# Tuning a minibinder against dTDP-4-dehydrorhamnose 3,5-epimerase

A methionine, with its flexible, sulfur-bearing side chain, sits on a helix near the C terminus of dTDP-4-dehydrorhamnose 3,5-epimerase from Gammaproteobacteria. It marked the site addressed here by a 71-residue minibinder. Every structure and binding outcome below was computed, and none was measured.

Target sequence: MDYEKLAIPEVVLMTPKVFGDERGFFMESFRQSDFEKYCGNYQFVQDNHSKSKQGILRGLHYQLQKPQGKLVRVTRGEVFDVAVDLRQSSATFGQWVGATLSAENKQMLWVPPGFAHAFYVTSDEAEFQYKCTDYYNPGDEYCIRWDDPTLAIHWPLMSGRPPRVSDKDAQGESFMNAPMFD

Starting binder sequence: REASAASRSNIRKLLRFFLEYLRENGKKEEADALKNAPPGQKFRAMRALFKNHRKGFKEIIRRVAAEAARR

In silico complex, binder last:
Amino acid sequence: MDYEKLAIPEVVLMTPKVFGDERGFFMESFRQSDFEKYCGNYQFVQDNHSKSKQGILRGLHYQLQKPQGKLVRVTRGEVFDVAVDLRQSSATFGQWVGATLSAENKQMLWVPPGFAHAFYVTSDEAEFQYKCTDYYNPGDEYCIRWDDPTLAIHWPLMSGRPPRVSDKDAQGESFMNAPMFD
Amino acid sequence: REASAASRSNIRKLLRFFLEYLRENGKKEEADALKNAPPGQKFRAMRALFKNHRKGFKEIIRRVAAEAARR
């Protein structure tokens, strides 16, 4: 497993070592001792799995009182995955990083507590799986708009068309009005 | 290349433009208070001033968004 710190170094791109041939492959997809060394001392308590069609965008989501770290991966298809730093005292506050995650590249992204998270589906469909460091709490979930002009996220929009978002995500707060960490 | 991407911080530009706006509009005390705020408190301080300067702040966000789009 290779660990790469992105431009926001707390966000870590993980690339498994894949062994295989024409019959299939094997990879170690998670090792707690290595994860702790490179990402931090976290315990995962909930795993989630979703399937979304092309052009679907989910996010930018975070929990405030019980922040979630997320280790995300794609087991079918491809997404553009984004983390936004919401820690007000951070040197990278208000910056974002993104990575293309796919079943083909098998890469995973560590999005620590204190970050908002979103993904945009670029394949026909995507199956998105992630491990969480705290339980989902819908009463503590917040959303910042995917198209916030202060964040200025460069989404790889299909055919220049706007993404398809849920009603809840369409009603996300502006970055300037959203609650922050610290 | 397309496997990862990152932004430059728009918050520093937003802060710089808002300080400029405050000075140009005779709000020296507000500008000095914001400039002198601790680094971890600058965004909170800026948000507190935003409520009294909504029109000017809307223009500043438009400038930041336009500059980001040129990259």

That methionine was the target's Met176. In the starting model, the binder's third helix lay against it and nearby Phe93 and Phe175. The binder's first helix met the target strand carrying Trp96 and the loop carrying Thr150. Each candidate added one binder mutation to the working design, meaning the best design so far, and was compared with it.

## Candidate 1: K51R

All told, the K51R variant was predicted to bind no differently. Neither lysine nor arginine at this third-helix position made a lasting contact with the target, so one positive charge simply replaced another. The working design kept Lys51.

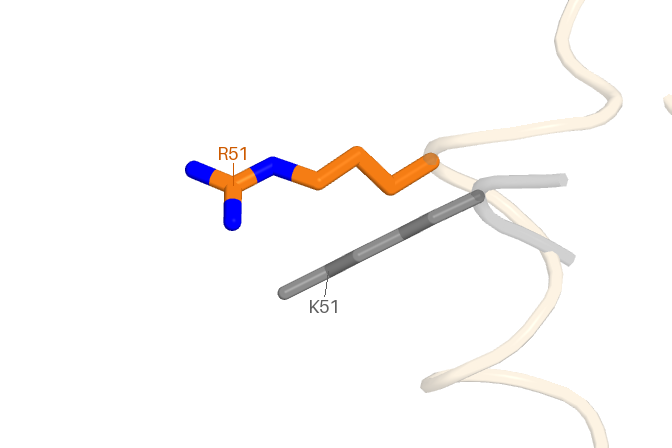
K51R, with no target residue near enough to draw, in the close-up colours of gray for the old side chain, orange for the new and blue for any target residues. Throughout, dashed lines are the polar contacts of just the one model drawn; the description keeps to bonds found in a majority of the models.

## Candidate 2: R47I

Following R47I, the complex showed impaired predicted binding. The binder's Arg47, on the third helix, had rested against the target's Met176 and Asn177 and hydrogen-bonded to the backbone of both and of Ala178. The variant could not be placed reliably, plausibly because isoleucine lacks arginine's reach and side-chain hydrogen-bond donors. Arg47 stayed.

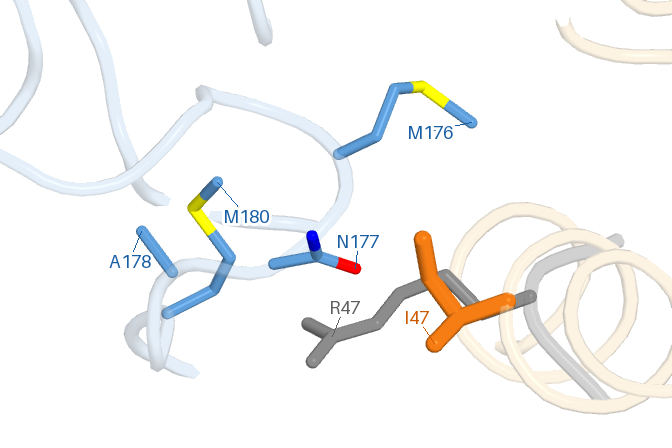
R47I beside target residues Met176, Asn177, Ala178 and Met180.

## Candidate 3: F43R

The computed binding outlook for F43R was likely negative. The binder's Phe43, also on the third helix, had nestled among the target's Phe93, Phe175, Met176 and Met180. With arginine there, no trustworthy binding arrangement emerged. Burying a charge in such a nonpolar patch was probably costly, and the mutation was dropped.

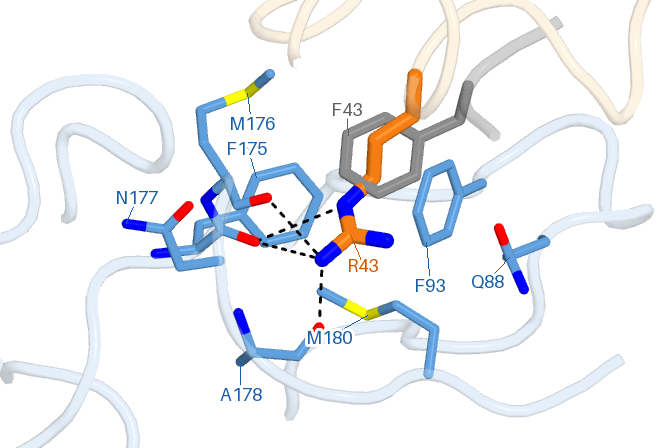
F43R with target residues including Phe93, Phe175, Met176 and Met180.

## Candidate 4: F43L

Overall, the F43L variant was predicted to bind more strongly. Leucine kept the contacts with the target's Phe93 and Phe175, gave up the methionines, and the binder shifted. Its Leu14 now met the target's Thr150, its Arg47 reached Phe93, and its Asn10 moved a hydrogen bond from the backbone of Thr150 to that of Pro149. The binder's Ser7 lost a bond to the target's Trp96 backbone, and Ile11 left Phe175.

A smaller side chain that was still hydrophobic may have let the helices settle more comfortably. F43L entered the working design.

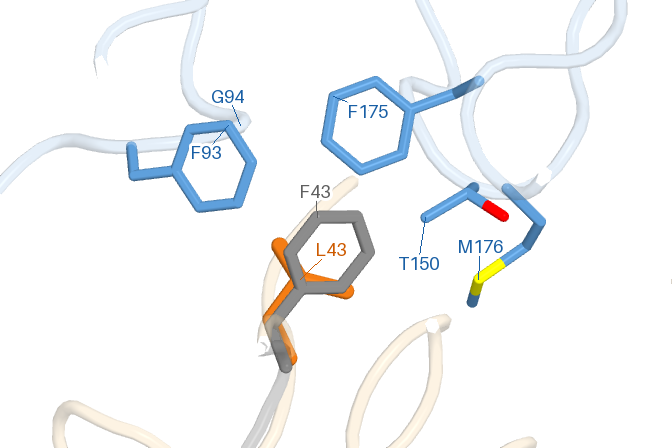
F43L near target residues Phe93, Phe175 and Met176, with the old binder laid onto the new pose.

## Candidate 5: Q41R

After Q41R, predicted binding was essentially unchanged. Neither side chain at this binder loop position engaged the target consistently. Elsewhere the binder's Arg1 gained contact with the target's Glu4, without evident benefit. Gln41 was retained.

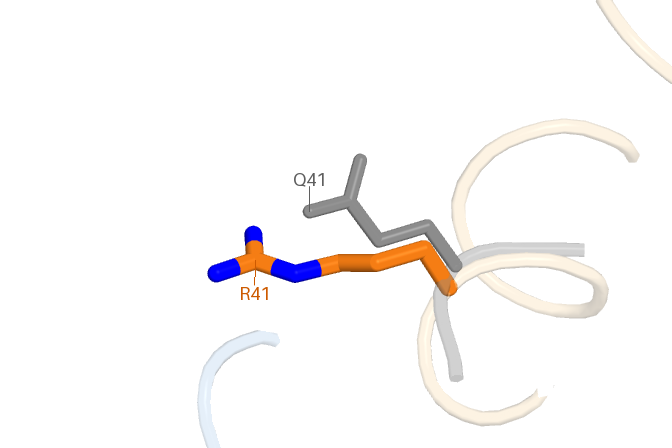
Q41R, with no target residue close enough to be drawn.

## Candidate 6: I11H

For I11H, the predicted outlook was likely positive. The binder's Ile11, on the first helix, had only grazed the target's Thr150. Histidine hydrogen-bonded to that residue's backbone and lay against Gly94, while the binder's Arg1 and Arg8 gained contacts with the target's Leu6 and Gln95, respectively. A flat, polar ring seemed to suit this exposed backbone better than a branched hydrocarbon. I11H was carried forward.

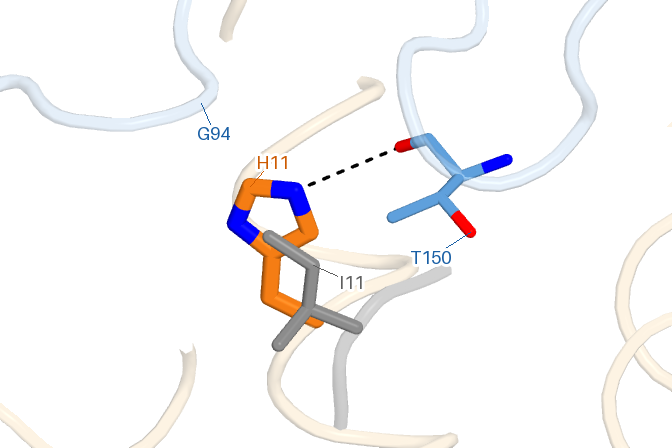
I11H with target residues Gly94 and Thr150.

## Candidate 7: K51R

Tried again on the updated working design, K51R was predicted to bind about as well as its parent. Position 51 of the binder still had no persistent target partner with either side chain, and lysine remained.

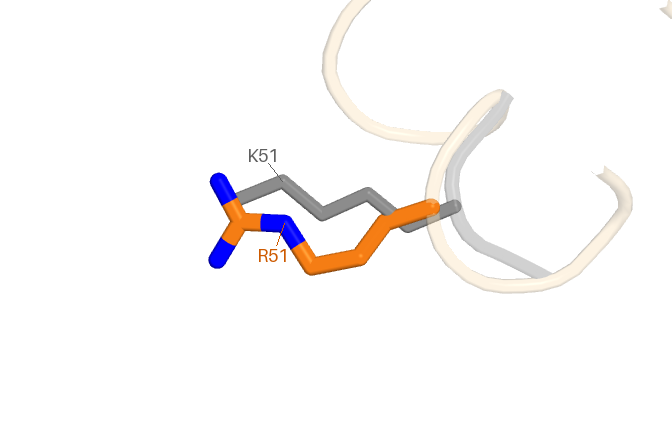
K51R in the updated binder, with no target residue within drawing range.

## Candidate 8: R44Y

Following R44Y, modelled binding was impaired. Tyrosine touched the target's Gln88, as arginine had from this third-helix position, but the binder's distant Glu2 lost its hydrogen bond to the target's His154. The local contacts did not explain the decline, although a rigid ring may have fitted this loop less well. Arg44 was kept.

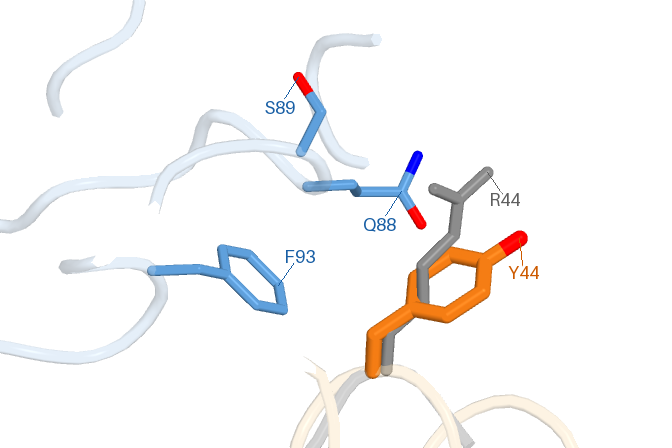
R44Y next to target residues Gln88, Ser89 and Phe93.

## Candidate 9: S4A

The predicted outlook for S4A was likely negative. The binder's Ser4, early in the first helix, had touched the target's Gln95 and Trp96, bonding to the Trp96 backbone through both its own backbone and its hydroxyl. Alanine preserved the Gln95 contact and the bond between backbones, but lost the hydroxyl bond and the packing against Trp96. That small polar group apparently helped hold the helix to the strand, and Ser4 stayed.

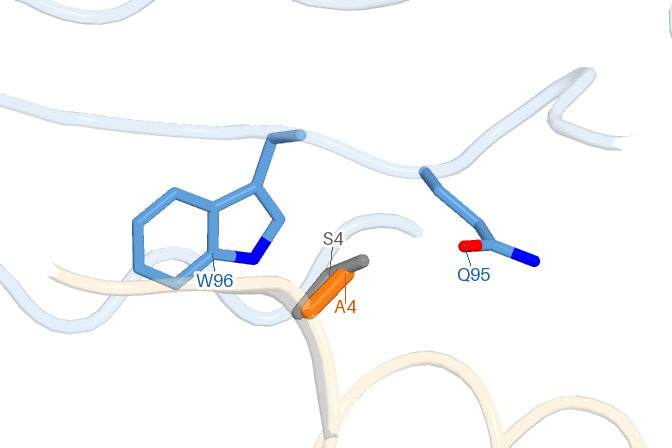
S4A against target residues Gln95 and Trp96.

## Candidate 10: A6Y

All told, the A6Y variant was expected to bind more weakly. Both alanine and tyrosine at this first-helix position touched the target's His154. The binder's Arg44 gained a hydrogen bond to the target's Ser89, but its Arg1, Arg8 and His11 lost their packing against Leu6, Gln95 and Gly94, respectively. The bulky ring may have nudged the helix out of place. Ala6 remained.

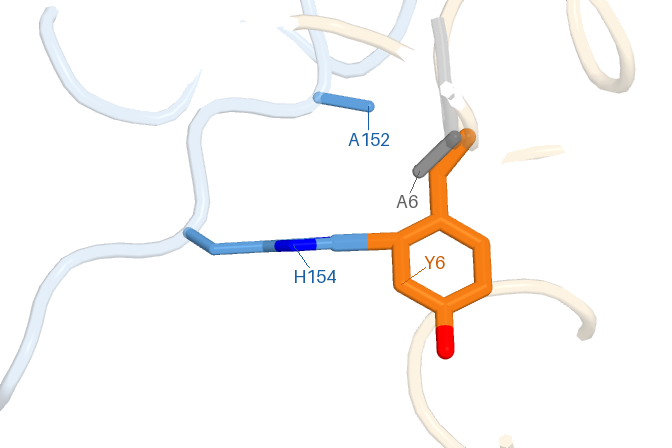
A6Y near target residues Ala152 and His154.

## Candidate 11: F18H

With F18H, the complex showed poorer predicted binding. The binder's Phe18 had reached from the first helix to the target's Met176, whereas histidine found no stable partner. A new hydrogen bond from the binder's Ser4 to the target's Gln95 did not compensate. Methionine probably favored the larger, less polar ring, and Phe18 was retained.

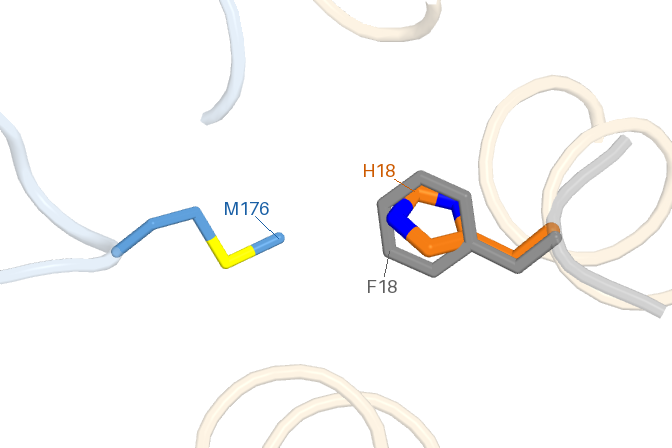
F18H beside the target's Met176.

## Candidate 12: R47F

The computed outlook for R47F was strongly negative. By now the binder's Arg47 lay along the target's Phe93, Phe175, Met176 and Met180 and hydrogen-bonded to the backbone of Phe175, Met176 and Ala178. The phenylalanine variant had no dependable placement. As with isoleucine, hydrophobic bulk seemed unable to replace a long side chain ending in hydrogen-bond donors. Arg47 stayed.

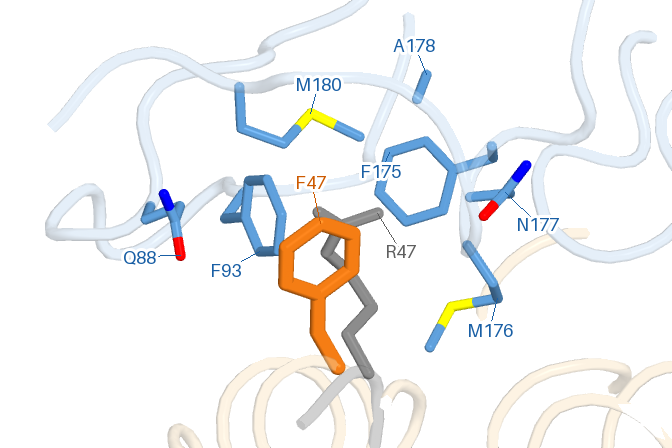
R47F among target residues including Phe93, Phe175, Met176, Ala178 and Met180.

## Candidate 13: R1F

On balance, the R1F variant was predicted to bind more weakly. The binder's N-terminal Arg1 had formed a salt bridge with the target's Glu4 and touched Leu6 and Leu13. Phenylalanine met Leu6 and Ala99 but could not pair with the acid, a likely cause of the decline. The binder's Glu2 and Arg8 also lost hydrogen bonds to the target's His154 and Gln95, and His11 left Gly94. Arg1 was kept.

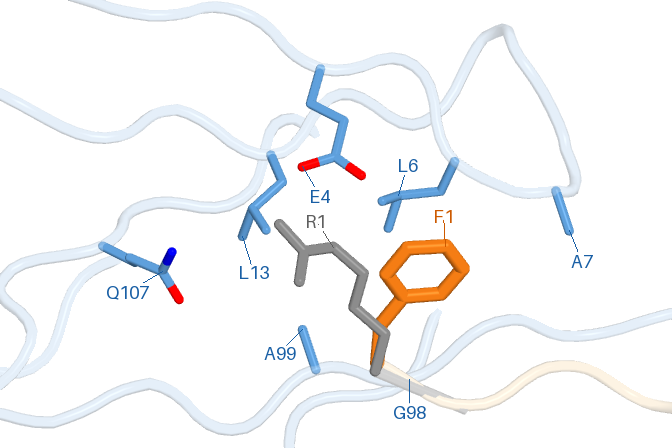
R1F with target residues including Glu4, Leu6, Leu13 and Ala99.

## Candidate 14: N10H

Following N10H, the complex showed improved predicted binding. At this first-helix position, histidine preserved asparagine's hydrogen bond to the target's Pro149 backbone and added packing against Thr150 and Ala152. The ring plausibly covered more of the loop without sacrificing the polar link.

The binder's N-terminal end also rearranged. Its Ala3 met the target's Trp96, and its Ser4 and Ser7 gained contacts with Gln95, while Arg1 left Leu6 and Glu2 left Trp96 and Gly98. N10H joined the working design.

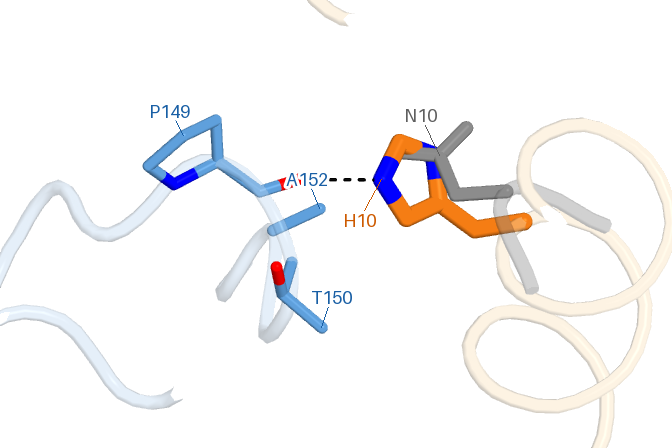
N10H along target residues Pro149, Thr150 and Ala152.

## Candidate 15: F50Y

For F50Y, the modelled binding outlook was likely positive. Both rings at this third-helix position rested on the target's Met176 and Asn177, so the contacts offered no clear explanation. Tyrosine's hydroxyl may have suited the partly polar surroundings, though no new hydrogen bond appeared. F50Y was carried forward.

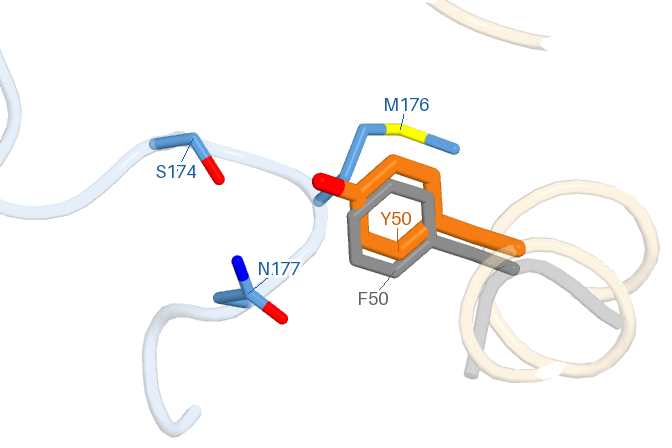
F50Y near target residues Ser174, Met176 and Asn177.

## Candidate 16: Y50W

All told, the Y50W variant was predicted to bind far more weakly. Tryptophan touched the same target residues, Met176 and Asn177, leaving the large drop unexplained by contacts. Perhaps a space that accepted phenylalanine and tyrosine was awkward for a fused double ring. Tyr50 remained.

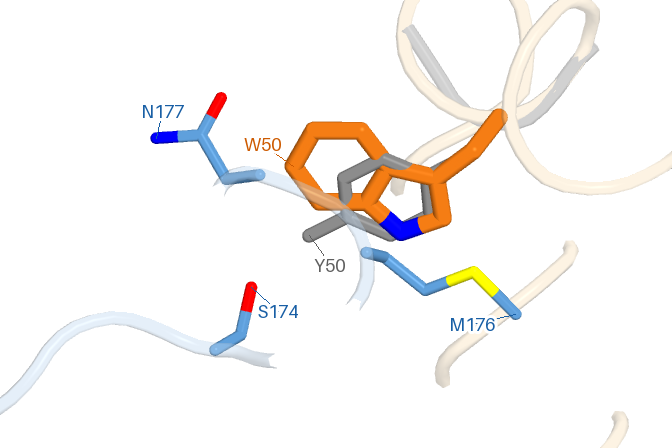
Y50W near target residues Ser174, Met176 and Asn177.

## Candidate 17: R8Y

After R8Y, predicted binding was impaired. The binder's Arg8 had leaned from the first helix onto the target's Gln95, which tyrosine only brushed. A flexible side chain could probably follow the glutamine more closely than a stiff ring. Arg8 was retained.

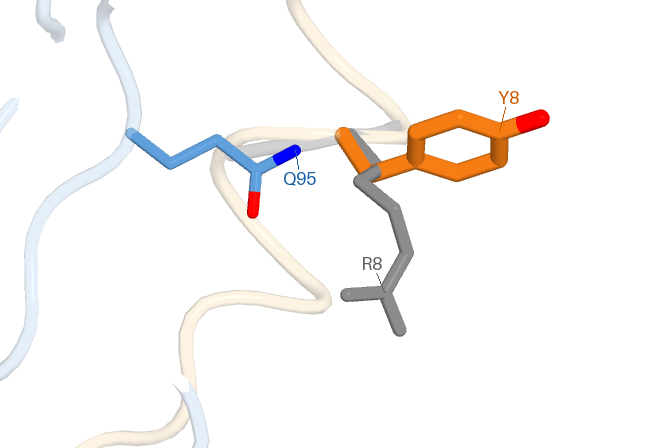
R8Y beside the target's Gln95.

## Candidate 18: L14I

The computed outlook for L14I was likely neutral. Both isomers at this first-helix position touched the target's Thr150. The binder's His10 gained contact with Thr150 too, while Ser7 lost a bond to the target's Trp96 backbone, Leu43 left Gly94 and Arg44 left Phe93. These shifts had little net effect, and Leu14 stayed.

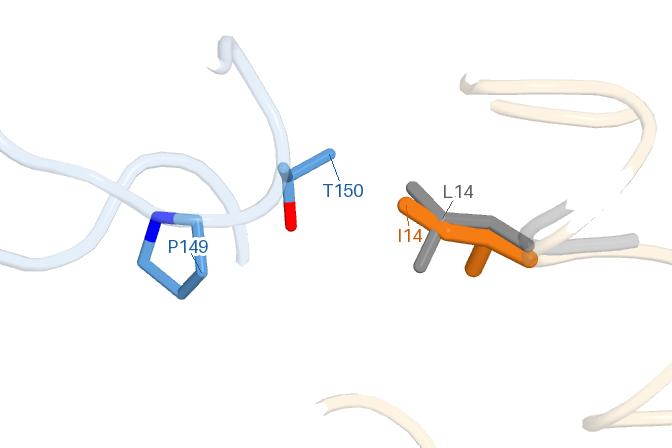
L14I with target residues Pro149 and Thr150.

## What this target wants from a binder

The best design was candidate 15, carrying F43L, I11H, N10H and F50Y. It was predicted to bind far better than the starting binder, with a confidently modelled interface.

Final binder sequence: REASAASRSHHRKLLRFFLEYLRENGKKEEADALKNAPPGQKLRAMRALYKNHRKGFKEIIRRVAAEAARR

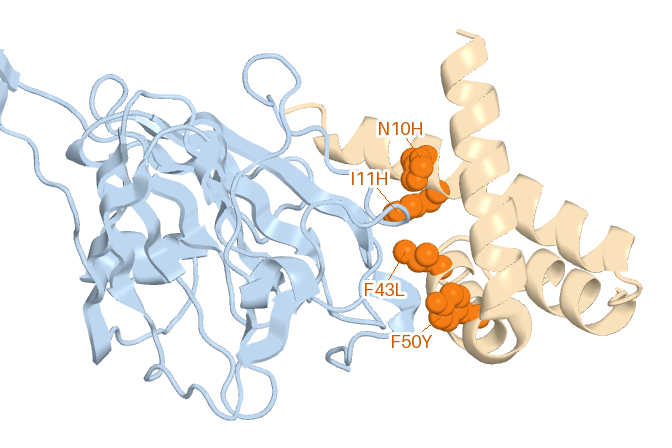
The whole final complex, with the target pale blue, the binder pale orange and the side chains that differ from the start as orange spheres.

On the binder's third helix, the predictions favored arginine at position 47, where it could both cover the target's hydrophobic patch and bond to the backbone around Met176. They preferred leucine at 43 against the target's Phe93 and Phe175, tyrosine at 50 over Met176 and Asn177, and arginine at 44 beside Gln88. The binder's Phe57 and Ile61, never varied, added contacts with the target's Met176 and Pro149.

Along the first helix, the predictions favored histidines at 10 and 11, whose rings combined packing with hydrogen bonds to the target backbone at Pro149, Thr150 and Gly94. The binder's Ser4, Ser7 and Arg8 lined the target's Gln95–Trp96 strand, and its terminal Arg1 paired with the target's Glu4. Binder position 6 did better with a small side chain, 18 preferred phenylalanine to histidine, and 14 accepted leucine or isoleucine.

The predictions argued against a positive charge at binder position 43, hydrophobic replacements for Arg47, tryptophan at 50, removal of the Ser4 hydroxyl, and aromatic rings at 1, 6, 8 or 44. Arginine at 41 or 51, out of contact with the target, offered no predicted gain.